# Reshaping a minibinder for a Bacteroidota SAM-dependent methyltransferase

The target methyltransferase sequence: MKDNFSHQSANYANFRPQYPKAIFDEIKKHLNSTKNSWDCATGNGQVASELSKFFDLVKATDISENQLKQAPKISNINYSIQPAENVDFPDHFFDLITVAQALHWFDFDLFYAEVKRTLKPDGIIAILGYSLFRSNPETNKIIDHFYYDVIGSSWDEERKYLDDAYASIPFPCQEIATPEVNFKEEWEFERLIGYLKTWSAVKHFSDKHGFNPVDDIFEELRESFGGKNSIEFPIIFKIGKLF

The starting 94-residue binder: EEELTEEEEERERRRQLALTILRRMAERSGKEELERIVRNYEESDDNEALMRELERFMDDNFDDDDDDDRRDYRIQYRKIKVMLFDDDDYYDPP

Predicted structure:
């Protein structure tokens, strides 16, 4: 409960899942070149860091300076504050554009216009996301009620896109078939609680009501989840080419 | 003297990006109220006043019958807020 913002930021990164290596292995199969990539809305640089391992150059953009400050300093990653819908990159520059966990925040038409402009004709775009986790049935009942009913009105409207796995977001690209990818780990109870407390809707709820709603479900979750249990994140994973 | 620190240069860059978004909102909407908000901000550079005016605009013009317009204003408002105040809620995952 007592963490300052800097300390919270470090704990925040530890609580959240990372995309499995299989996603990047699949992306590589479809690349004709690994010279330039753009990690759009990079956040704290998780995906950009993975791309830096096999690209000559990673351009990583976000509009949040706080997120970029948390990103690792890696020599072939160039971080800059730019919106997804209006960037200063050259035409036909990127072999790969990635968007992880952020597409639902974009103005779709403007973003895809920048994708079409900056992506090479033989380049690819990869869309990544993860949605509400699954655990055991009793935990799922508690979490579903919490997510949809207790803090439901505290989510931004755009959360609905993750709820349908981006089915309602336009993808004006020639879609390439991708394998199903799931992220499954065993988490300690403390990690589950810490993760729930990172949710923006929990923060919004807390600001409005003056208490943290995770505390209201703490004992129920302790009983259902136990000290340690499985956590599985459904992964959104789309790859596309320009038409 | 025009001595801008690295931090001041970055703040000015973010302000110009936010202003680009704001002007686009006004152009796409055709609404005189947004054009006035743009002019007020260009003259004042008052970030707090801008956000209050945008909030009032959205309150006055929010229309449940037009989901696309409602979403468009909401996402632009949020981007402007992040850029001007370095609010990092914008990209908060589930």
């Amino acid at each position: 409960m007592k963490d300052n913002f800097s300390h919270q930021s470090a704990n925040y990164a530890n609580f959240r899942p990372q995309y499995p290596k299989a996603i990047f292995d699949e992306i590589k199969k479809h690349l004709n070149s690994t010279k330039n990539s753009w990690d759009c809305a990079t956040g704290n640089g998780q995906v950009a860091s993975e791309l830096s391992k096999f690209f000559d150059l990673v351009k990583a953009t976000d509009i949040s300076e706080n997120q970029l400050k948390q990103a690792p300093k890696i020599s072939n990653i160039n971080y800059s504050i730019q919106p997804a819908e209006n960037v200063d990159f050259p035409d036909h520059f990127f072999d790969l554009i990635t968007v992880a966990q952020a597409l639902h925040w974009f103005d779709f038409d403007l973003f895809y216009a920048e994708v079409k402009r900056t992506l090479k004709p033989d380049g690819i775009i990869a869309i990544l996301g993860y949605s509400l986790f699954r655990s055991n049935p009793e935990t799922n009942k508690i979490i579903d009620h919490f997510y949809y009913d207790v803090i439901g009105s505290s989510w931004d409207e755009e959360r609905k896109y993750l709820d349908d796995a981006y089915a309602s977001i336009p993808f004006p690209c020639q879609e390439i078939a991708t394998p199903e990818v799931n992220f499954k780990e065993e988490w300690e109870f403390e990690r589950l609680i810490g993760y729930l407390k990172t949710w923006s809707a929990v923060k919004h709820f807390s600001d409005k009501h003056g208490f943290n709603p995770v505390d209201d479900i703490f004992e129920e979750l302790r009983e259902s989840f136990g000290g340690k249990n499985s956590i599985e994140f459904p992964i959104i994973f789309k790859i596309g080419k320009l038409f | 003297e025009e001595e801008l620190t690295e931090e001041e240069e970055e703040r000015e860059r973010r302000r110009q990006l936010a202003l680009t978004i704001l002007r686009r909102m006004a152009e796409r909407s055709g609404k005189e109220e947004l054009e006035r908000i743009v002019r007020n901000y260009e003259e004042s550079d008052d970030n707090e006043a801008l956000m209050r005016e945008l909030e009032r605009f959205m309150d006055d013009n929010f229309d449940d019958d037009d989901d696309d317009d409602r979403r468009d204003y909401r996402i632009q408002y949020r981007k402007i807020k992040v850029m001007l105040f370095d609010d990092d809620d914008y990209y908060d995952p589930p």

The binder's first helix lies against target E65, I81 and L110. Its fourth helix crosses target I63 and W105, a hydrophobic patch bordered by the acidic E85, D107 and E158. Its C-terminal tail runs past target N66 toward Y130, L162 and W199.

All structures and effects on binding described here come from computational prediction, not from laboratory measurement.

## The tail and neighbouring helices

What affinity change is expected from E10D/P93A, given that binder E10 grazes target E65 and I81, and binder P93 rests on target Q101 and Y130?

None to speak of, so the starting design remains the current lead. Binder D10 sits near the like-charged target E65, and A93 only brushes target Y12. The proline's packing appears dispensable.

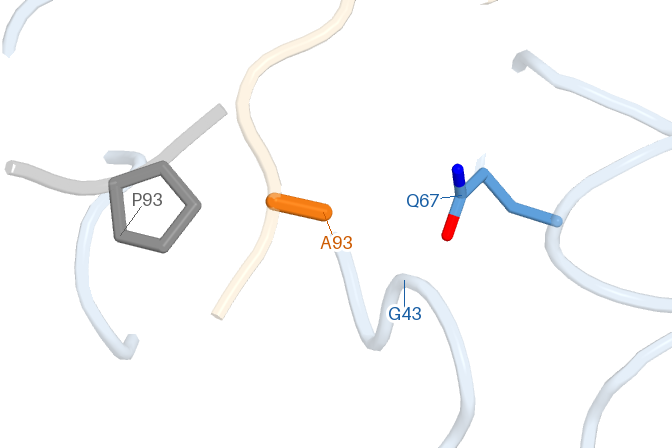
P93A near target G43 and Q67, with the old binder overlaid on the new pose, the old side chain gray, the new orange and target residues blue. Dashes in these pictures mark polar contacts in a single prediction; only those that persist from model to model count as bonds in the text.

Binder R71 hydrogen-bonds to target Y161 and the H104 and F106 backbone, lies against F108 and pairs with E158. Binder D86 bonds to the backbone of target E65 and N66. Does R71A/D86R weaken or strengthen the grip?

It greatly weakens the predicted grip, and the mutant is dropped. No reliable bound arrangement emerges. Alanine cannot supply arginine's network, a plausible cause, though D86R may also contribute.

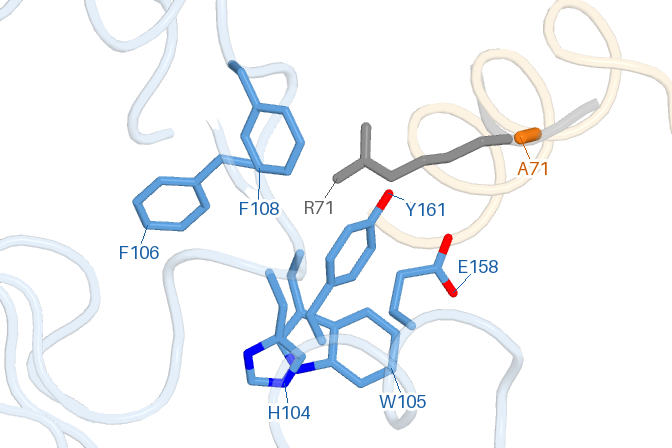
R71A overlaid on the earlier pose, with target H104, F106, F108, E158 and Y161.

Would you expect Y91L/D92Y to destabilise the complex, when binder Y91 touches target A41, D62 and A102, and binder D92 engages target Y12, R16 and S200?

No, predicted stability stays about the same, and neither change is kept. Binder L91 meets target Q67, while Y92 contacts target Q8, S9, Y12 and S200. These contacts may offset the lost salt bridge to target R16.

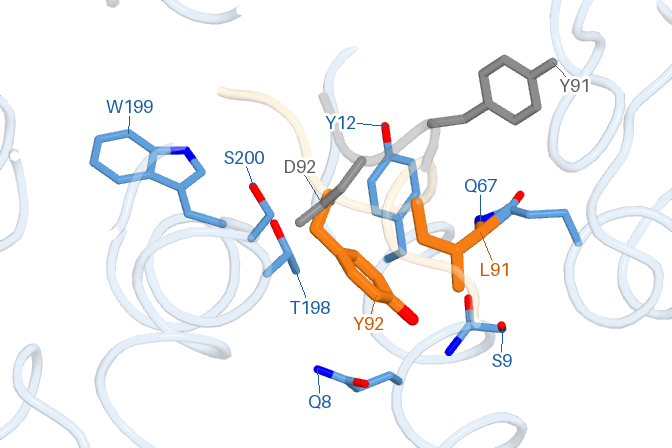
Y91L/D92Y with target Q8, S9, Y12, Q67 and S200.

Binder I75 leans on target D107 and E158, while binder Y90 packs against target I63 and W105 and hydrogen-bonds to the latter. Does I75H/Y90F send binding up, down or leave it flat?

Far down, in the prediction, so the current lead stands. The mutant cannot be placed with confidence. A more polar residue at 75 or the missing hydroxyl at 90 could be responsible.

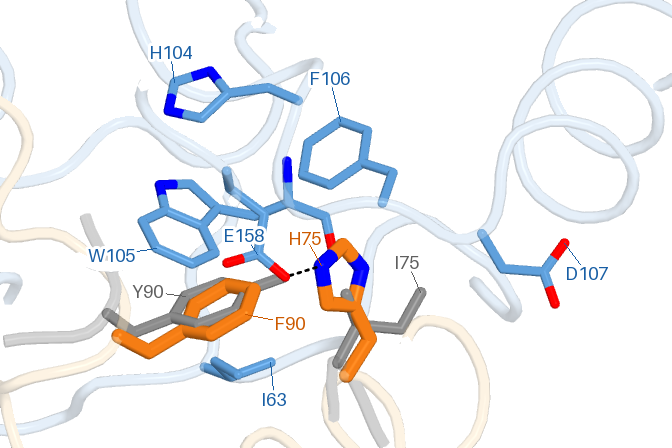
I75H/Y90F with target I63, W105, D107 and E158.

Binder L17 touches target I81, and binder R78 lies on target W105 while pairing with D156. After L17I/R78Y, does the binder hold on more or less avidly?

Apparently neither; modelled binding looks unchanged, and both changes are left behind. The pose shifts, I17 meets target P83, and Y78 only skims target W105. New hydrogen bonds elsewhere may compensate for the lost salt bridge.

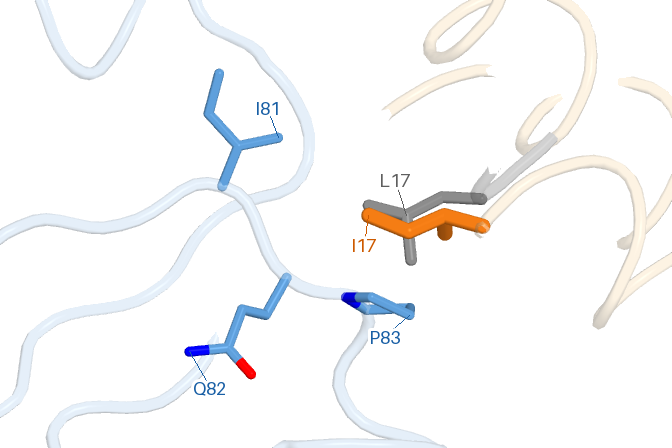
L17I with target I81, Q82 and P83.

What is the expected affinity change for K79Q/P94I, where binder K79 touches target I63 and pairs with E85, and binder P94 touches target L162 and bonds through its backbone to target Y195 and W199?

An increase, and this mutant becomes the current lead. Q79 still touches target I63 and now hydrogen-bonds to E85. I94 nestles among target S131, L132, Y147, L162 and W199. Better filling of this largely hydrophobic pocket is a likely reason, although the two changes are not tested separately.

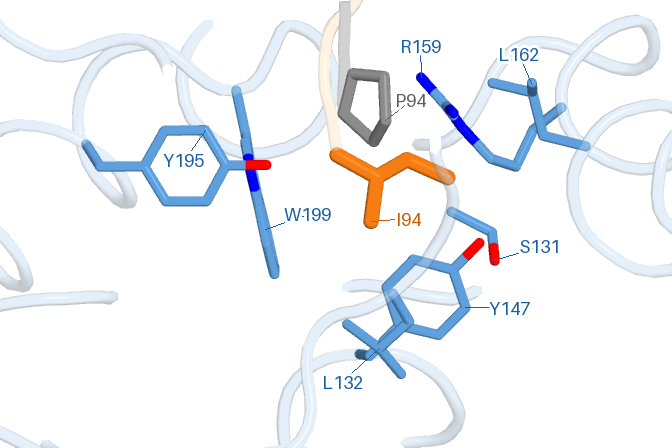
P94I with target S131, L132, Y147, L162 and W199.

## The binder's acidic positions

Binder D72 sits close to the like-charged target D107, and binder D86 bonds to the backbone of target E65 and N66. Does D72H/D86Y loosen or tighten the grip?

It loosens the computed grip and is discarded. H72 gains a hydrogen bond to target D107, but Y86 gives up the backbone bonds, and binder I75 and R78 lose their packing against target W105. Those losses probably outweigh the gain.

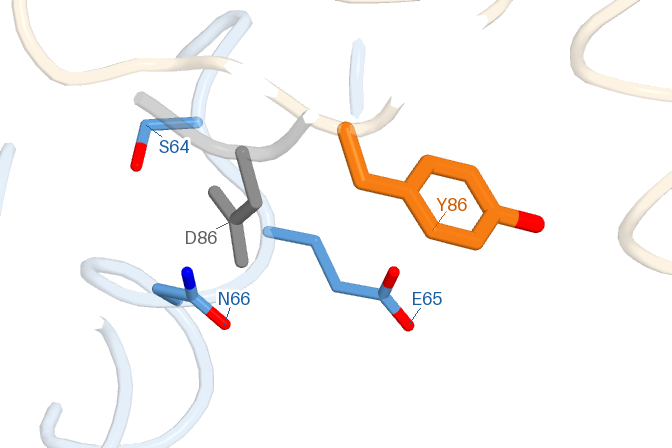
D86Y with target S64, E65 and N66.

Would E48D/D87E destabilise the complex, given that binder E48 has no lasting target contact and binder D87 just grazes target F5?

No, modelled stability is much the same, and the current lead stays. Neither replacement settles against the target, which may explain why these charge-preserving swaps matter little.

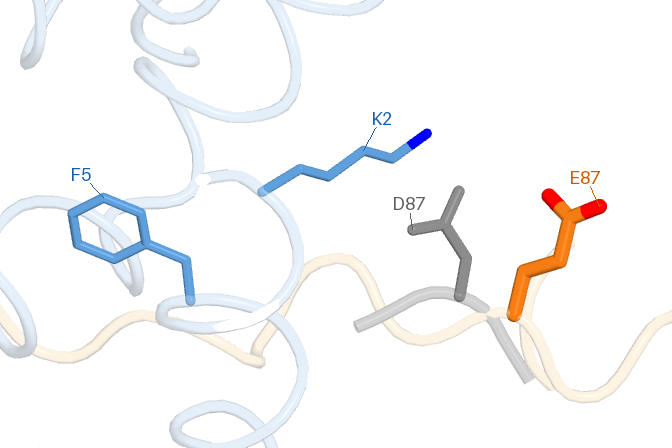
D87E with target K2 and F5.

In the current lead, D89 hydrogen-bonds to target H204, and P93 lightly touches target Q101, Y130, T198 and W199. Is binding up, down or flat with D89Q/P93V?

Flat, as computed, so neither change carries forward. Q89 lets go of the target, while V93 packs against target R16, Y195 and W199. Loss and gain may cancel.

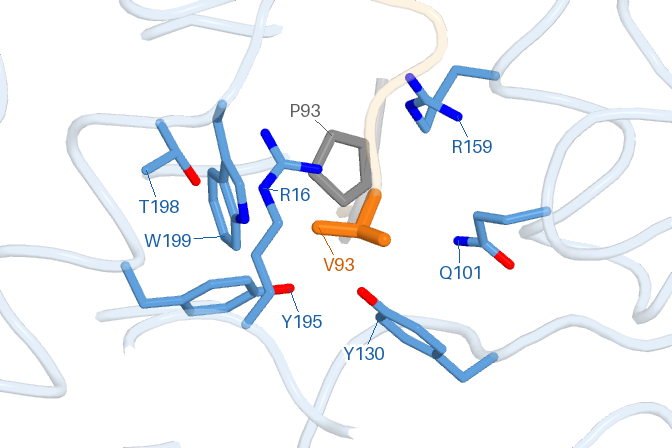
P93V with target R16, Y195 and W199.

D72K/D86N again replaces the binder aspartates beside target D107 and against target E65 and N66. Does this mutant bind more or less avidly?

More avidly, the prediction suggests, and it becomes the current lead. K72 lies loosely by target D107 and D109, and N86 hydrogen-bonds to target E65 and N66. Removing negative charge near target acids plausibly helps, and asparagine, unlike tyrosine, preserves polar contacts at that spot. Either change could drive the gain.

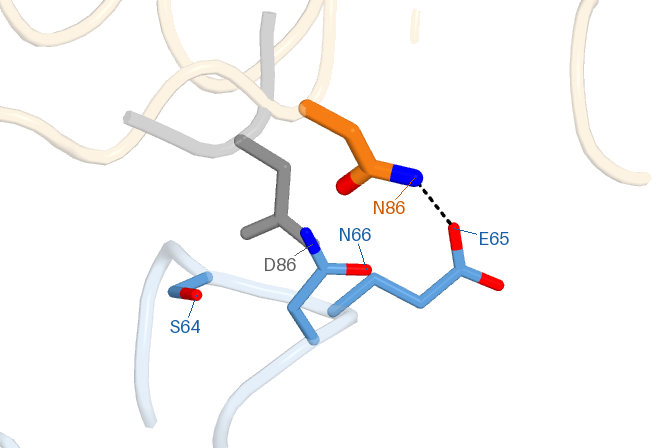
D86N with target S64, E65 and N66.

## Around target I63, E65 and the tail pocket

What should happen to affinity with R14H/D88P, when binder R14 forms a salt bridge with target E65 and binder D88 hydrogen-bonds to target S64?

Little change is predicted, and the mutant is not kept. H14 hydrogen-bonds to target E65, while P88 loses contact. New salt bridges, from binder E10 to target K69 and binder R13 to target E65, may make up the difference.

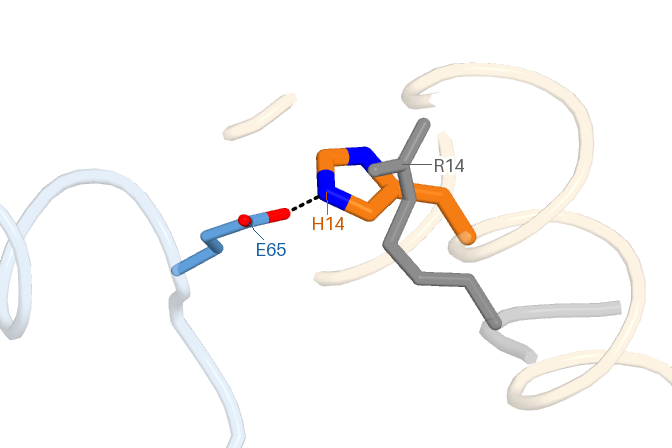
R14H with target E65.

Binder M58 makes no stable target contact, and binder V82 rests on target I63 and S64. Does M58R/V82I weaken or strengthen the hold?

It strengthens the predicted hold, and both changes join the current lead. R58 stays off the target, I82 keeps the same partners, and binder D92 gains a salt bridge to target R16. Isoleucine may fit the patch more snugly, but an indirect effect of R58 is also possible.

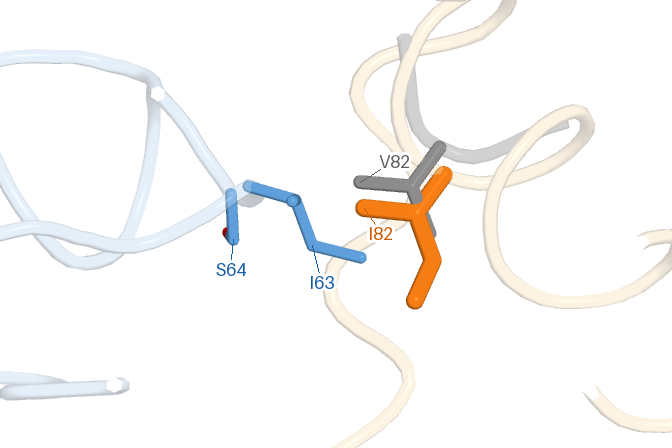
V82I with target I63 and S64.

Would you expect R78H/I94V to destabilise the complex, with binder R78 lying on target W105 and binder I94 lodged among target Y147, W155, L162 and W199?

Yes, the modelled complex is less stable, and the mutant is set aside. H78 loses contact, and V94 only brushes the target. Since R78Y is tolerated in an earlier mutant, the shorter valine is the likelier cause, though histidine may share the blame.

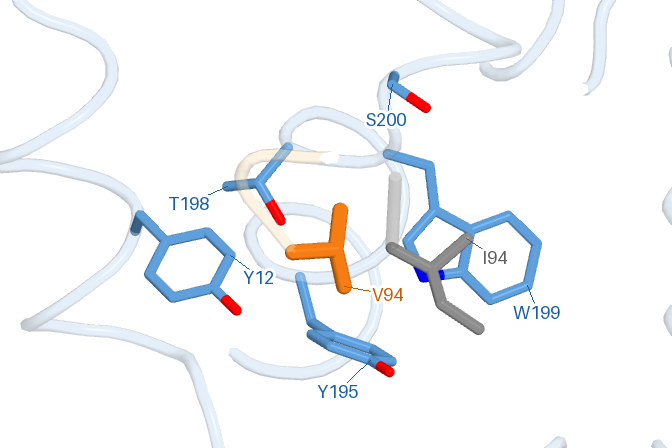
I94V with target Y12, Y195 and W199, the old binder overlaid on the new pose.

Binder R14 pairs with target E65 and touches I81, while binder M83 spans target I63 and P83. Does R14K/M83L move binding up, down or not at all?

Up, by prediction, making this the current lead. K14 retains both contacts, L83 touches only target I63, and binder N86 loses hydrogen bonds to target E65 and N66. The contacts do not explain the improvement.

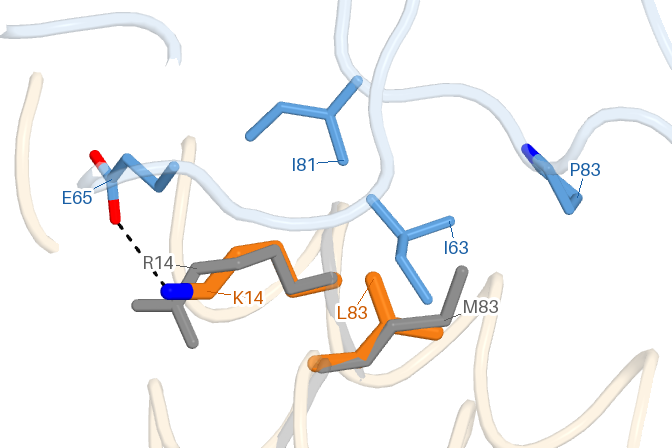
R14K/M83L with target I63, E65, I81 and P83.

With binder L17 on target I81 and binder Y91 now on target I63 and W105, does L17V/Y91K bind more or less avidly?

Seemingly neither; predicted binding holds steady, and the changes are not adopted. V17 meets target P83, and K91 hydrogen-bonds with target A41 and W105. These gains may balance the lost aromatic packing and some lost hydrogen bonds from binder R71.

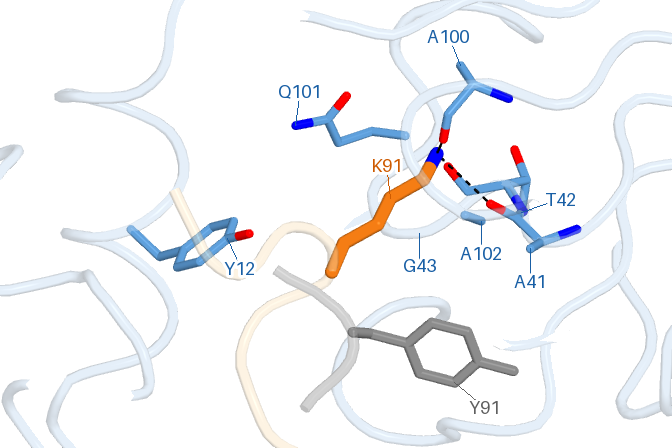
Y91K with target Y12, A41, Q101 and A102.

## The whole interface

The best design combines K79Q/P94I, D72K/D86N, M58R/V82I and R14K/M83L. It has a confidently modelled interface and is predicted to bind far better than the start.

Its sequence: EEELTEEEEERERKRQLALTILRRMAERSGKEELERIVRNYEESDDNEALMRELERFRDDNFDDDDDDDRRKYRIQYRQIKILLFNDDDYYDPI

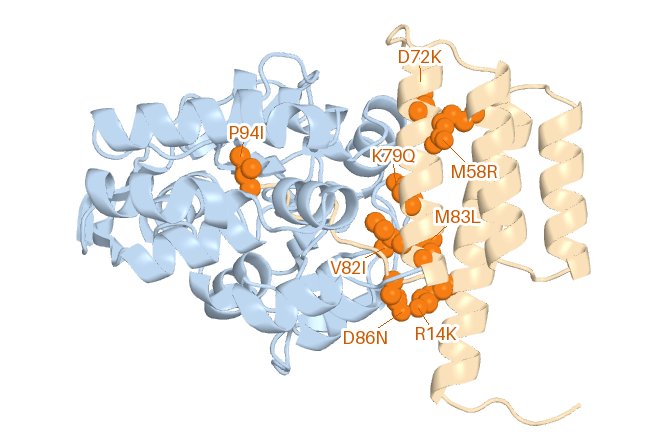
The final complex, with the target pale blue, the binder pale orange and side chains that differ from the start as orange spheres.

What does this target want from a binder?

The predictions favor hydrophobic packing bordered by polar partners, though paired changes leave individual contributions uncertain. They favor binder I94 in the pocket around target L162 and W199, aliphatic residues at binder 82 and 83 against target I63, and binder I75 and Y90 against target W105.

Around these, they favor binder R71 bonding to the target backbone, lysines at binder 14 and 72 facing target E65 and D109, and neutral amides at binder 79 and 86. Binder positions 17, 91 and 93 appear tolerant. The changes to avoid, each seen in a mutant with weaker predicted binding, are removing the arginine at binder 71, placing histidine at 75 or 78, adding bulk at 86, dropping the hydroxyl at 90 and shortening the isoleucine at 94.